Side-chain substitutions in a minibinder designed against a DUF4286 family protein

The target is a DUF4286 family protein from Sphingobacteriaceae.

Target sequence: MILYNVTIILENEIQIEWLNWMQREQIPAIMGTDCFISSRLLKVVDSPNEGVTYCVQFISDSIQKLNEFKEKHEGLLNANTPIEFNNKVVIFPTVMEFIDNQ

The site comprises a β-sheet face, including L3, N5, T7, I9, R40, L42 and C55, the strand from F92 to F98, and nearby loops. All structures and binding effects described here are computational predictions, and none has been measured.

Starting binder, 80 residues: MTLIRTERFRVGDDEYLIEVFVDDDGDEKKFKFRIYANGQLVLIVSQDAPDDDSEEEVDFFLERIIQIISILNVEFVVNQ

Here is the predicted structure of the unmutated complex.
């Protein structure tokens, strides 16, 4: 299993609007690429960062599908962002491989 | 691949160890993170290394990875 984790740091003022957009538009768009089998959205509690920190986590069962996402679709992380969020959102994608217990 | 850092921390009762490696194959440089929960390897993280791979850059990525591990902790220990 591969985890594509996106850490997002927001200014407080856009939090409600960003959550609505992320859940209604951005997550569905990324899931629609068929590169991931599941997604989840988490708020980071007690973050040392200024503002609010979220993680959006996408699970892939295939390194080939993750590589396809990175080659063809990774631009979606920025391209769909509404202009009202400009300079108020910072994004850090990180790829992680779960080690399966046998 | 060269080990450049080790970090230890706890989430609740669980002990974590992160080993940080630099993997430079001549064309690109990457940080590799091997994460152990209670002595068992549970995650591997690969991150493109910046041109400046100072300790400050390693600290930045470690802080983010530790944050992610704290979120995921239940998945490593409960699912086993």
């Amino acid at each position: 299993m591969i985890l594509y984790n996106v850490t997002i740091i927001l200014e407080n003022e856009i939090q409600i609007e960003w959550l609505n957009w992320m859940q209604r538009e951005q997550i569905p768009a990324i899931m629609g690429t068929d590169c991931f089998i599941s997604s989840r959205l988490l708020k980071v509690v007690d973050s040392p960062n200024e503002g609010v920190t979220y993680c959006v986590q996408f699970i892939s069962d295939s390194i080939q599908k993750l590589n396809e996402f990175k080659e063809k679709h990774e631009g979606l992380l920025n391209a769909n962002t509404p202009i009202e969020f400009n300079n108020k959102v910072v994004i850090f994608p990180t790829v992680m491989e779960f080690i399966d217990n046998q | 691949m060269t080990l450049i850092r080790t970090e230890r921390f706890r989430v609740g009762d669980d002990e974590y160890l992160i080993e940080v490696f630099v993997d430079d194959d001549g064309d690109e440089k990457k940080f590799k993170f091997r994460i152990y929960a209670n002595g068992q390897l549970v995650l591997i993280v690969s991150q493109d290394a910046p041109d400046d791979d100072s300790e400050e850059e390693v600290d930045f990525f470690l802080e983010r990875i530790i944050q992610i591990i704290s979120i995921l902790n239940v998945e490593f220990v409960v699912n086993q």

Each mutant is compared with the reference, the best design up to that point. The first reference is the starting binder, which has no reliably predicted binding mode. Substitutions are always in the binder.

Together, E to D at position 63, I to V at position 68 and I to F at position 71 shift predicted binding unfavorably. All three lie in the binder's first helix. Neither design docks convincingly, so contacts cannot explain the loss, and the starting binder is kept.

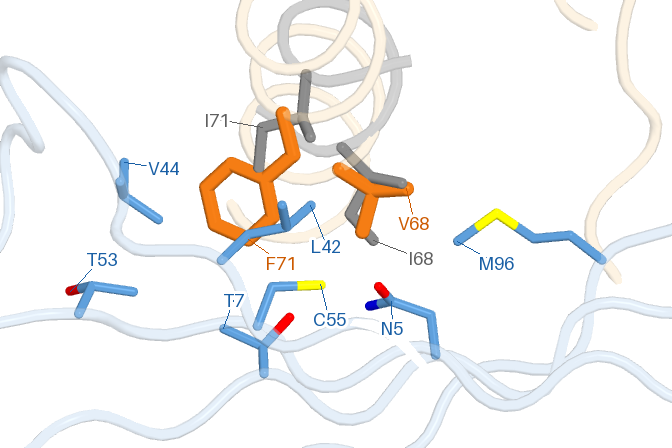
I to V at position 68 and I to F at position 71, near target N5, C55 and M96, with old side chains gray, new ones orange and target residues blue. In every panel, a dashed line is a polar contact in that particular model; the description keeps to bonds found in a majority of the models.

Relative to the reference, E to D at position 55 with F to Y at position 61 makes the predicted interaction stronger. A binding mode emerges, although neither helix residue holds a consistent target contact, leaving the cause unclear. Both substitutions are carried forward.

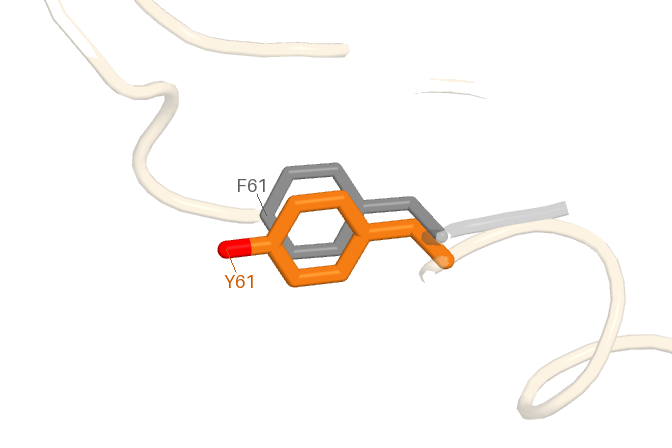
F to Y at position 61, with no target residue near enough to draw.

The binder bearing S to V at position 46 is predicted to engage the target less tightly than the reference does. The serine, in the binder's fourth strand, grazes target V95. Valine generally suits strands, yet here the placement becomes uncertain, and serine stays.

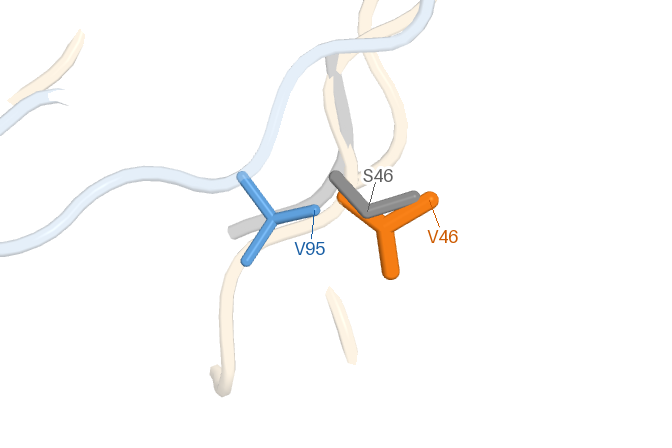
S to V at position 46, beside target V95.

Placed in the reference, F to Y at position 76 shifts predicted binding very favorably. The phenylalanine rests against target F98, whereas the tyrosine has no persistent contact, and binder E75 now meets target L42. The added hydroxyl may favor a different seating of the helix, but the contacts do not account for so large a gain. This mutant becomes the reference.

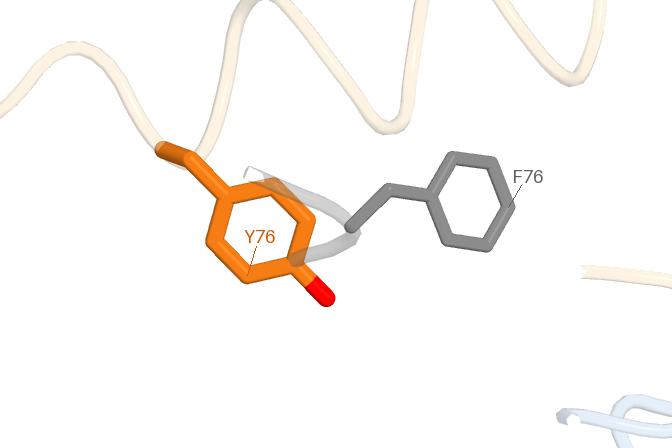
F to Y at position 76, with the old binder overlaid on the new pose and no target residue within drawing range.

Q to A at position 67 makes the predicted interaction much weaker. The glutamine lies against target V44, and with alanine there is no dependable binding mode. A methyl group probably cannot span the gap from the helix to this loop. Glutamine is retained.

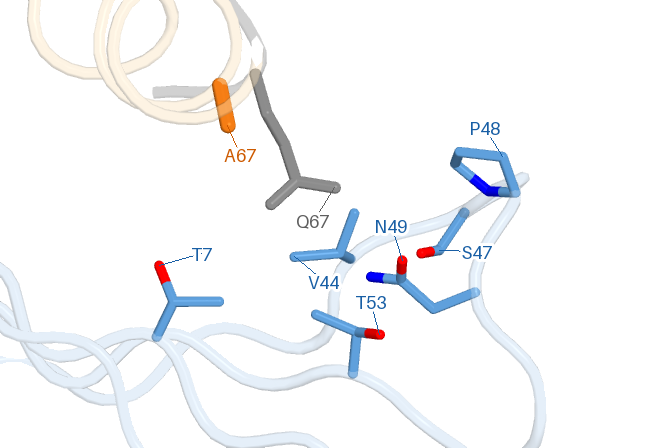
Q to A at position 67, overlaid on the earlier pose near target V44, S47 and P48.

The binder bearing I to R at position 44, V to A at position 45 and S to V at position 46 binds more tightly than the reference in the model. Position 44 keeps its backbone hydrogen bond to target E97 and its packing with I99, and position 45 still contacts M96. Binder V46 adds a backbone hydrogen bond to target V95, extending the strand pairing, while binder R64 and E75 lose their packing with target F92 and L42. Since V46 alone was unfavorable in an earlier background, its effect seems to depend on context. All three are adopted, with none individually credited.

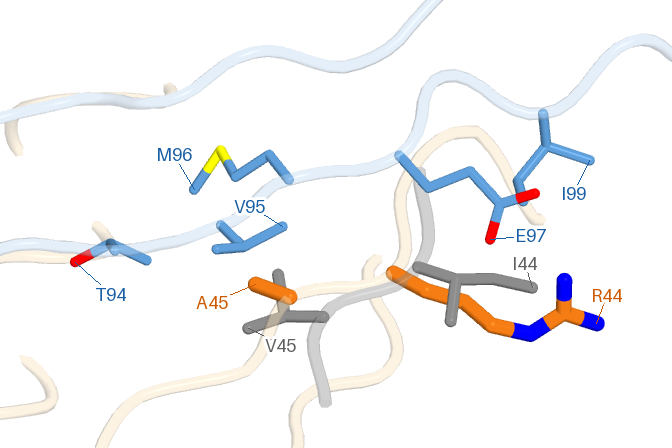
I to R at position 44 and V to A at position 45, along target T94 to E97 and I99.

R to N at position 64 leaves predicted binding about where it was. The arginine brushes target T7, I9, P48, N49 and F92, while asparagine sits against T7 and hydrogen-bonds to T7 and T94. These bonds may only repay the cost of removing water from the polar groups. The reference is unchanged.

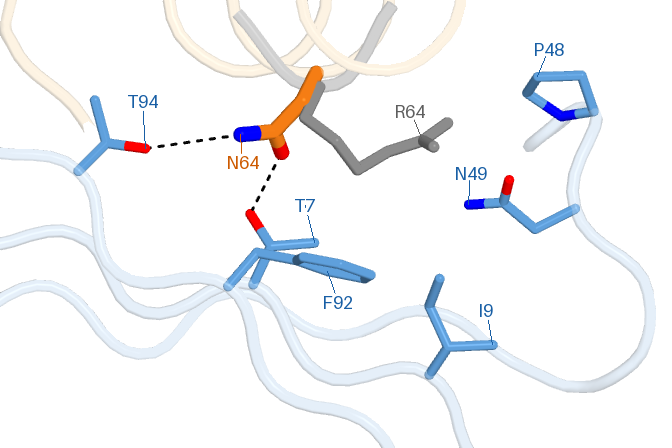
R to N at position 64, near target T7, F92 and T94.

Relative to the reference, Q to R at position 40 makes the computed interaction neither stronger nor weaker. This strand residue gives up its contact with target N101, while binder Y61 gains one with target F92. The N101 contact appears dispensable, and the substitution is not kept.

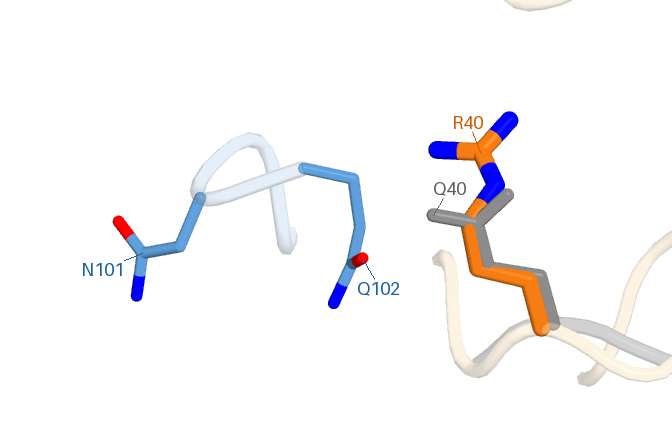
Q to R at position 40, near target N101 and Q102.

The binder bearing E to D at position 63 is expected to bind about as tightly as the reference. Glutamate only skims target P48, and the shorter aspartate makes no regular contact, so there is apparently little to lose. Glutamate remains.

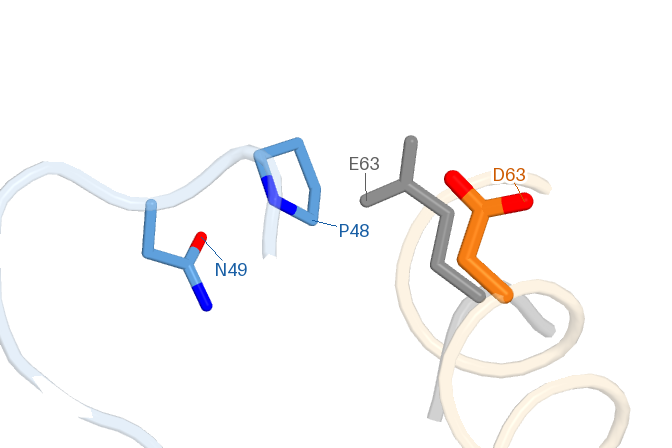
E to D at position 63, near target P48 and N49.

A to L at position 45 shifts predicted binding very unfavorably. Both residues contact target M96, but with leucine the backbone bond from binder V46 to target V95 disappears, as does the contact of binder Q40 with target N101. The larger side chain probably pushes the paired strands apart. Alanine is kept.

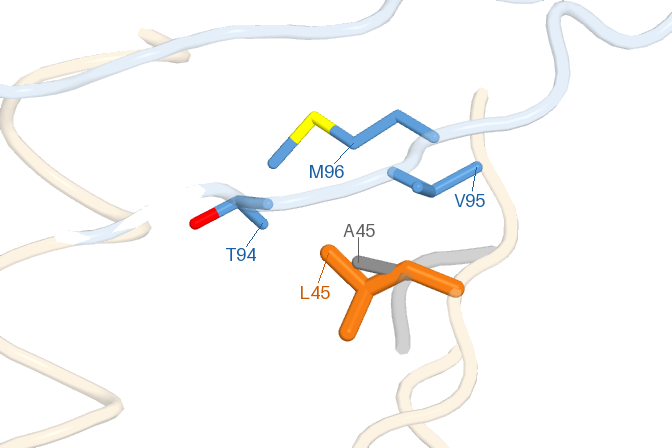
A to L at position 45, facing target T94, V95 and M96.

I to R at position 71 makes the predicted interaction neither appreciably stronger nor weaker. Packing with target C55 gives way to a positive charge near target R40, and binder I65, L72 and I68 lose contact with target M96, L3 and T94, respectively. Meanwhile binder F60 and Y61 reach target I9 and F92, and binder N73 forms a backbone hydrogen bond with target V45. The helix seems to resettle, with gains offsetting losses. Isoleucine stays.

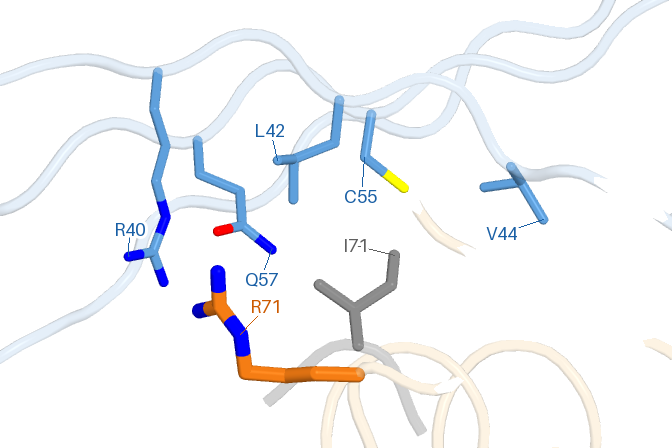
I to R at position 71, near target R40, L42 and C55.

The binder bearing I to S at position 68 is predicted to engage the target far less tightly than the reference does. Isoleucine nestles against target N5, T94 and M96, whereas the serine mutant has no well-defined placement. A small polar residue likely leaves this central space unfilled, and the mutant is discarded.

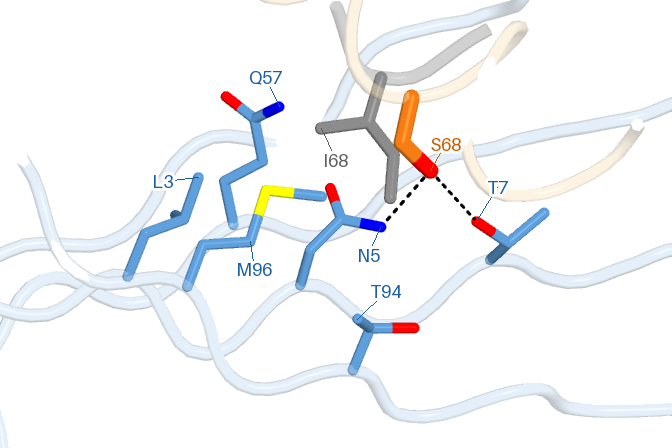
I to S at position 68, near target N5, T94 and M96.

Together, R to I at position 44 and S to K at position 70 leave predicted binding essentially unchanged. The restored isoleucine keeps the backbone bond to target E97 and the packing with I99, suggesting that arginine's charge is not essential. Position 70 makes no lasting contact in either form, and binder Q40 leaves target N101. Neither substitution is kept.

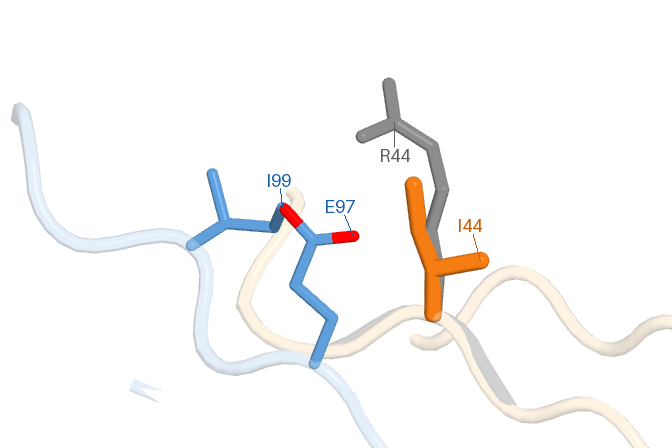
R to I at position 44, beside target E97 and I99.

Relative to the reference, Q to H at position 47 makes the modelled interaction weaker. Histidine preserves the contact with target T94 and adds F92, which binder Y61 and R64 also reach. However, the backbone bond between binder V46 and target V95 is lost. The ring may disturb this end of the strand pairing, and glutamine is retained.

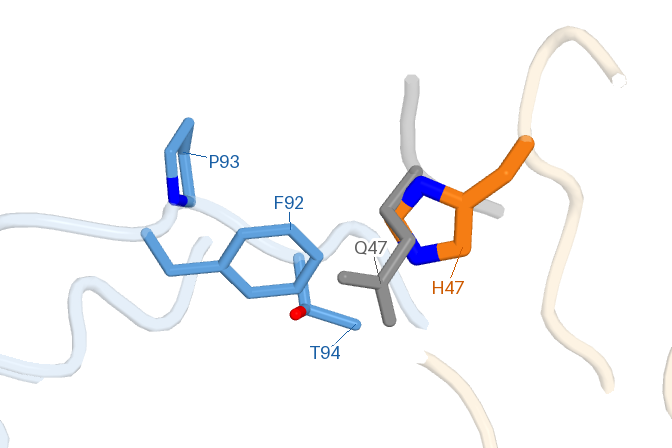
Q to H at position 47, near target F92, P93 and T94.

The binder bearing I to E at position 68 is computed to bind far less tightly than the reference. Glutamate still lies against target N5 and M96 and hydrogen-bonds to N5, T7 and T94, while binder R64 gains a hydrogen bond to target N49 and contact with F92. These additions probably cannot pay for burying a charge. As with serine, the result points to a need for nonpolar bulk, and isoleucine remains.

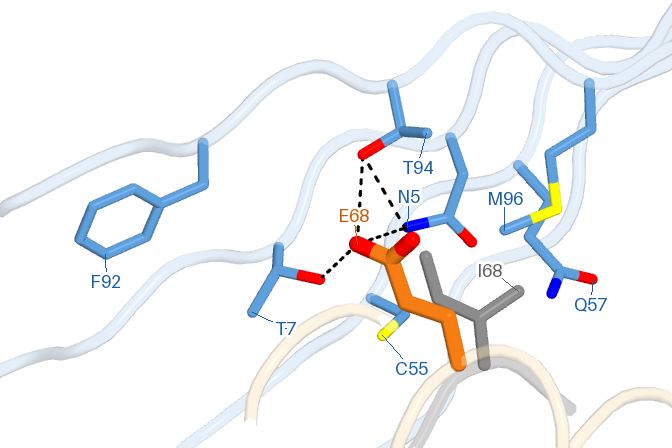
I to E at position 68, among target N5, T7, T94 and M96.

R to T at position 64 shifts predicted binding favorably. Threonine trades the arginine's scattered light contacts for slight ones with target T7 and T94, and binder F60 and Y61 settle against target I9 and F92. A compact residue may let the aromatic rings approach, although the neutral result with asparagine suggests that shortening alone is insufficient. This mutant becomes the reference.

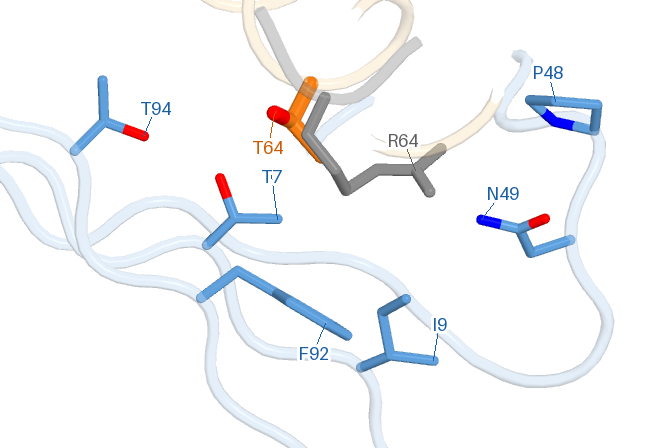
R to T at position 64, near target T7, I9, F92 and T94.

Combining R to I at position 44, T to N at position 64 and Q to E at position 67 makes the predicted interaction weaker. Position 44 keeps its contacts, N64 hydrogen-bonds to target T7, and E67 adds a hydrogen bond to target S47 while staying against V44. Binder F60 and I71, however, lose their packing with target I9 and C55. That loss may outweigh the new bonds, but no single substitution can be blamed. None is adopted.

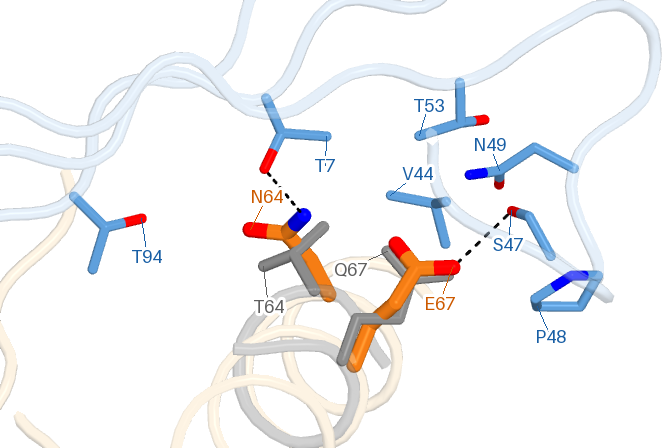
Q to E at position 67 and T to N at position 64, near target T7, V44 and S47.

In the T64 background, the binder bearing Q to R at position 40 is predicted to bind about as tightly as the reference. A faint contact with target N101 becomes a faint one with Q102, and binder Q67 gains a hydrogen bond to target S47. Position 40 again appears peripheral, and glutamine stays.

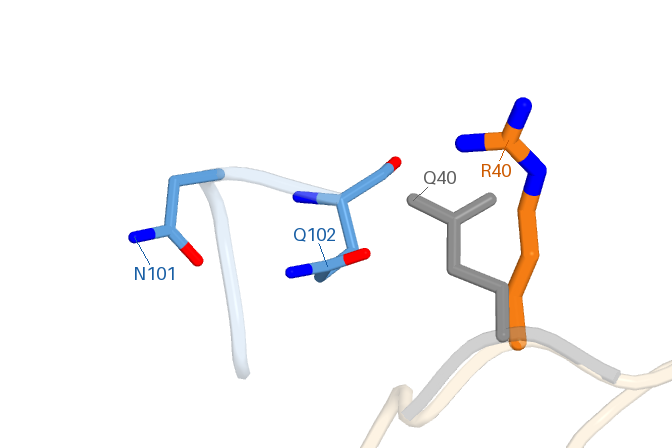
Q to R at position 40, beside target N101 and Q102.

The best design overall is the reference that acquired T64. It carries R44, A45, V46, D55, Y61, T64 and Y76, has a confidently modelled interface, and is predicted to bind far better than the starting binder.

Final sequence: MTLIRTERFRVGDDEYLIEVFVDDDGDEKKFKFRIYANGQLVLRAVQDAPDDDSDEEVDFYLETIIQIISILNVEYVVNQ

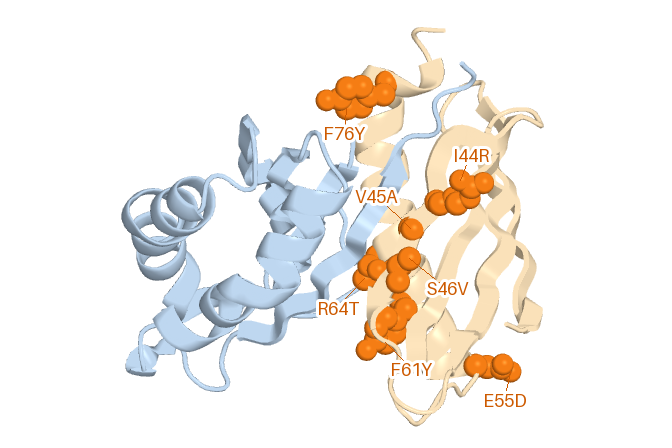
The final complex, with the target pale blue, the binder pale orange and side chains that differ from the start as orange spheres.

The predictions favor a binder that pairs a strand with the target's sheet and lays a helix across its face. In the strand, binder V42, R44 and V46 make backbone hydrogen bonds to target I99, E97 and V95, while binder L41 and L43 cover target I99 and F98. Position 45, against target M96, favors a small side chain, and position 47 favors glutamine, which hydrogen-bonds to target T94. Positions 40 and 44 appear more permissive.

In the helix, the predictions favor nonpolar bulk at position 68, against target N5, T94 and M96, and a side chain at position 67 long enough to reach target V44. Compact T64 accompanies aromatic packing of binder F60 and Y61 on target I9 and F92. Binder I65, I71 and L72 cover target M96, C55, and L3 with F98, respectively, and binder E75 forms a salt bridge with target R40. Tyrosine is preferred to phenylalanine at position 76, for reasons the contacts leave open. The predictions argue against leucine at 45, histidine at 47, alanine at 67 and polar or charged residues at 68, and more generally against trading strand pairing or nonpolar packing for extra side-chain hydrogen bonds.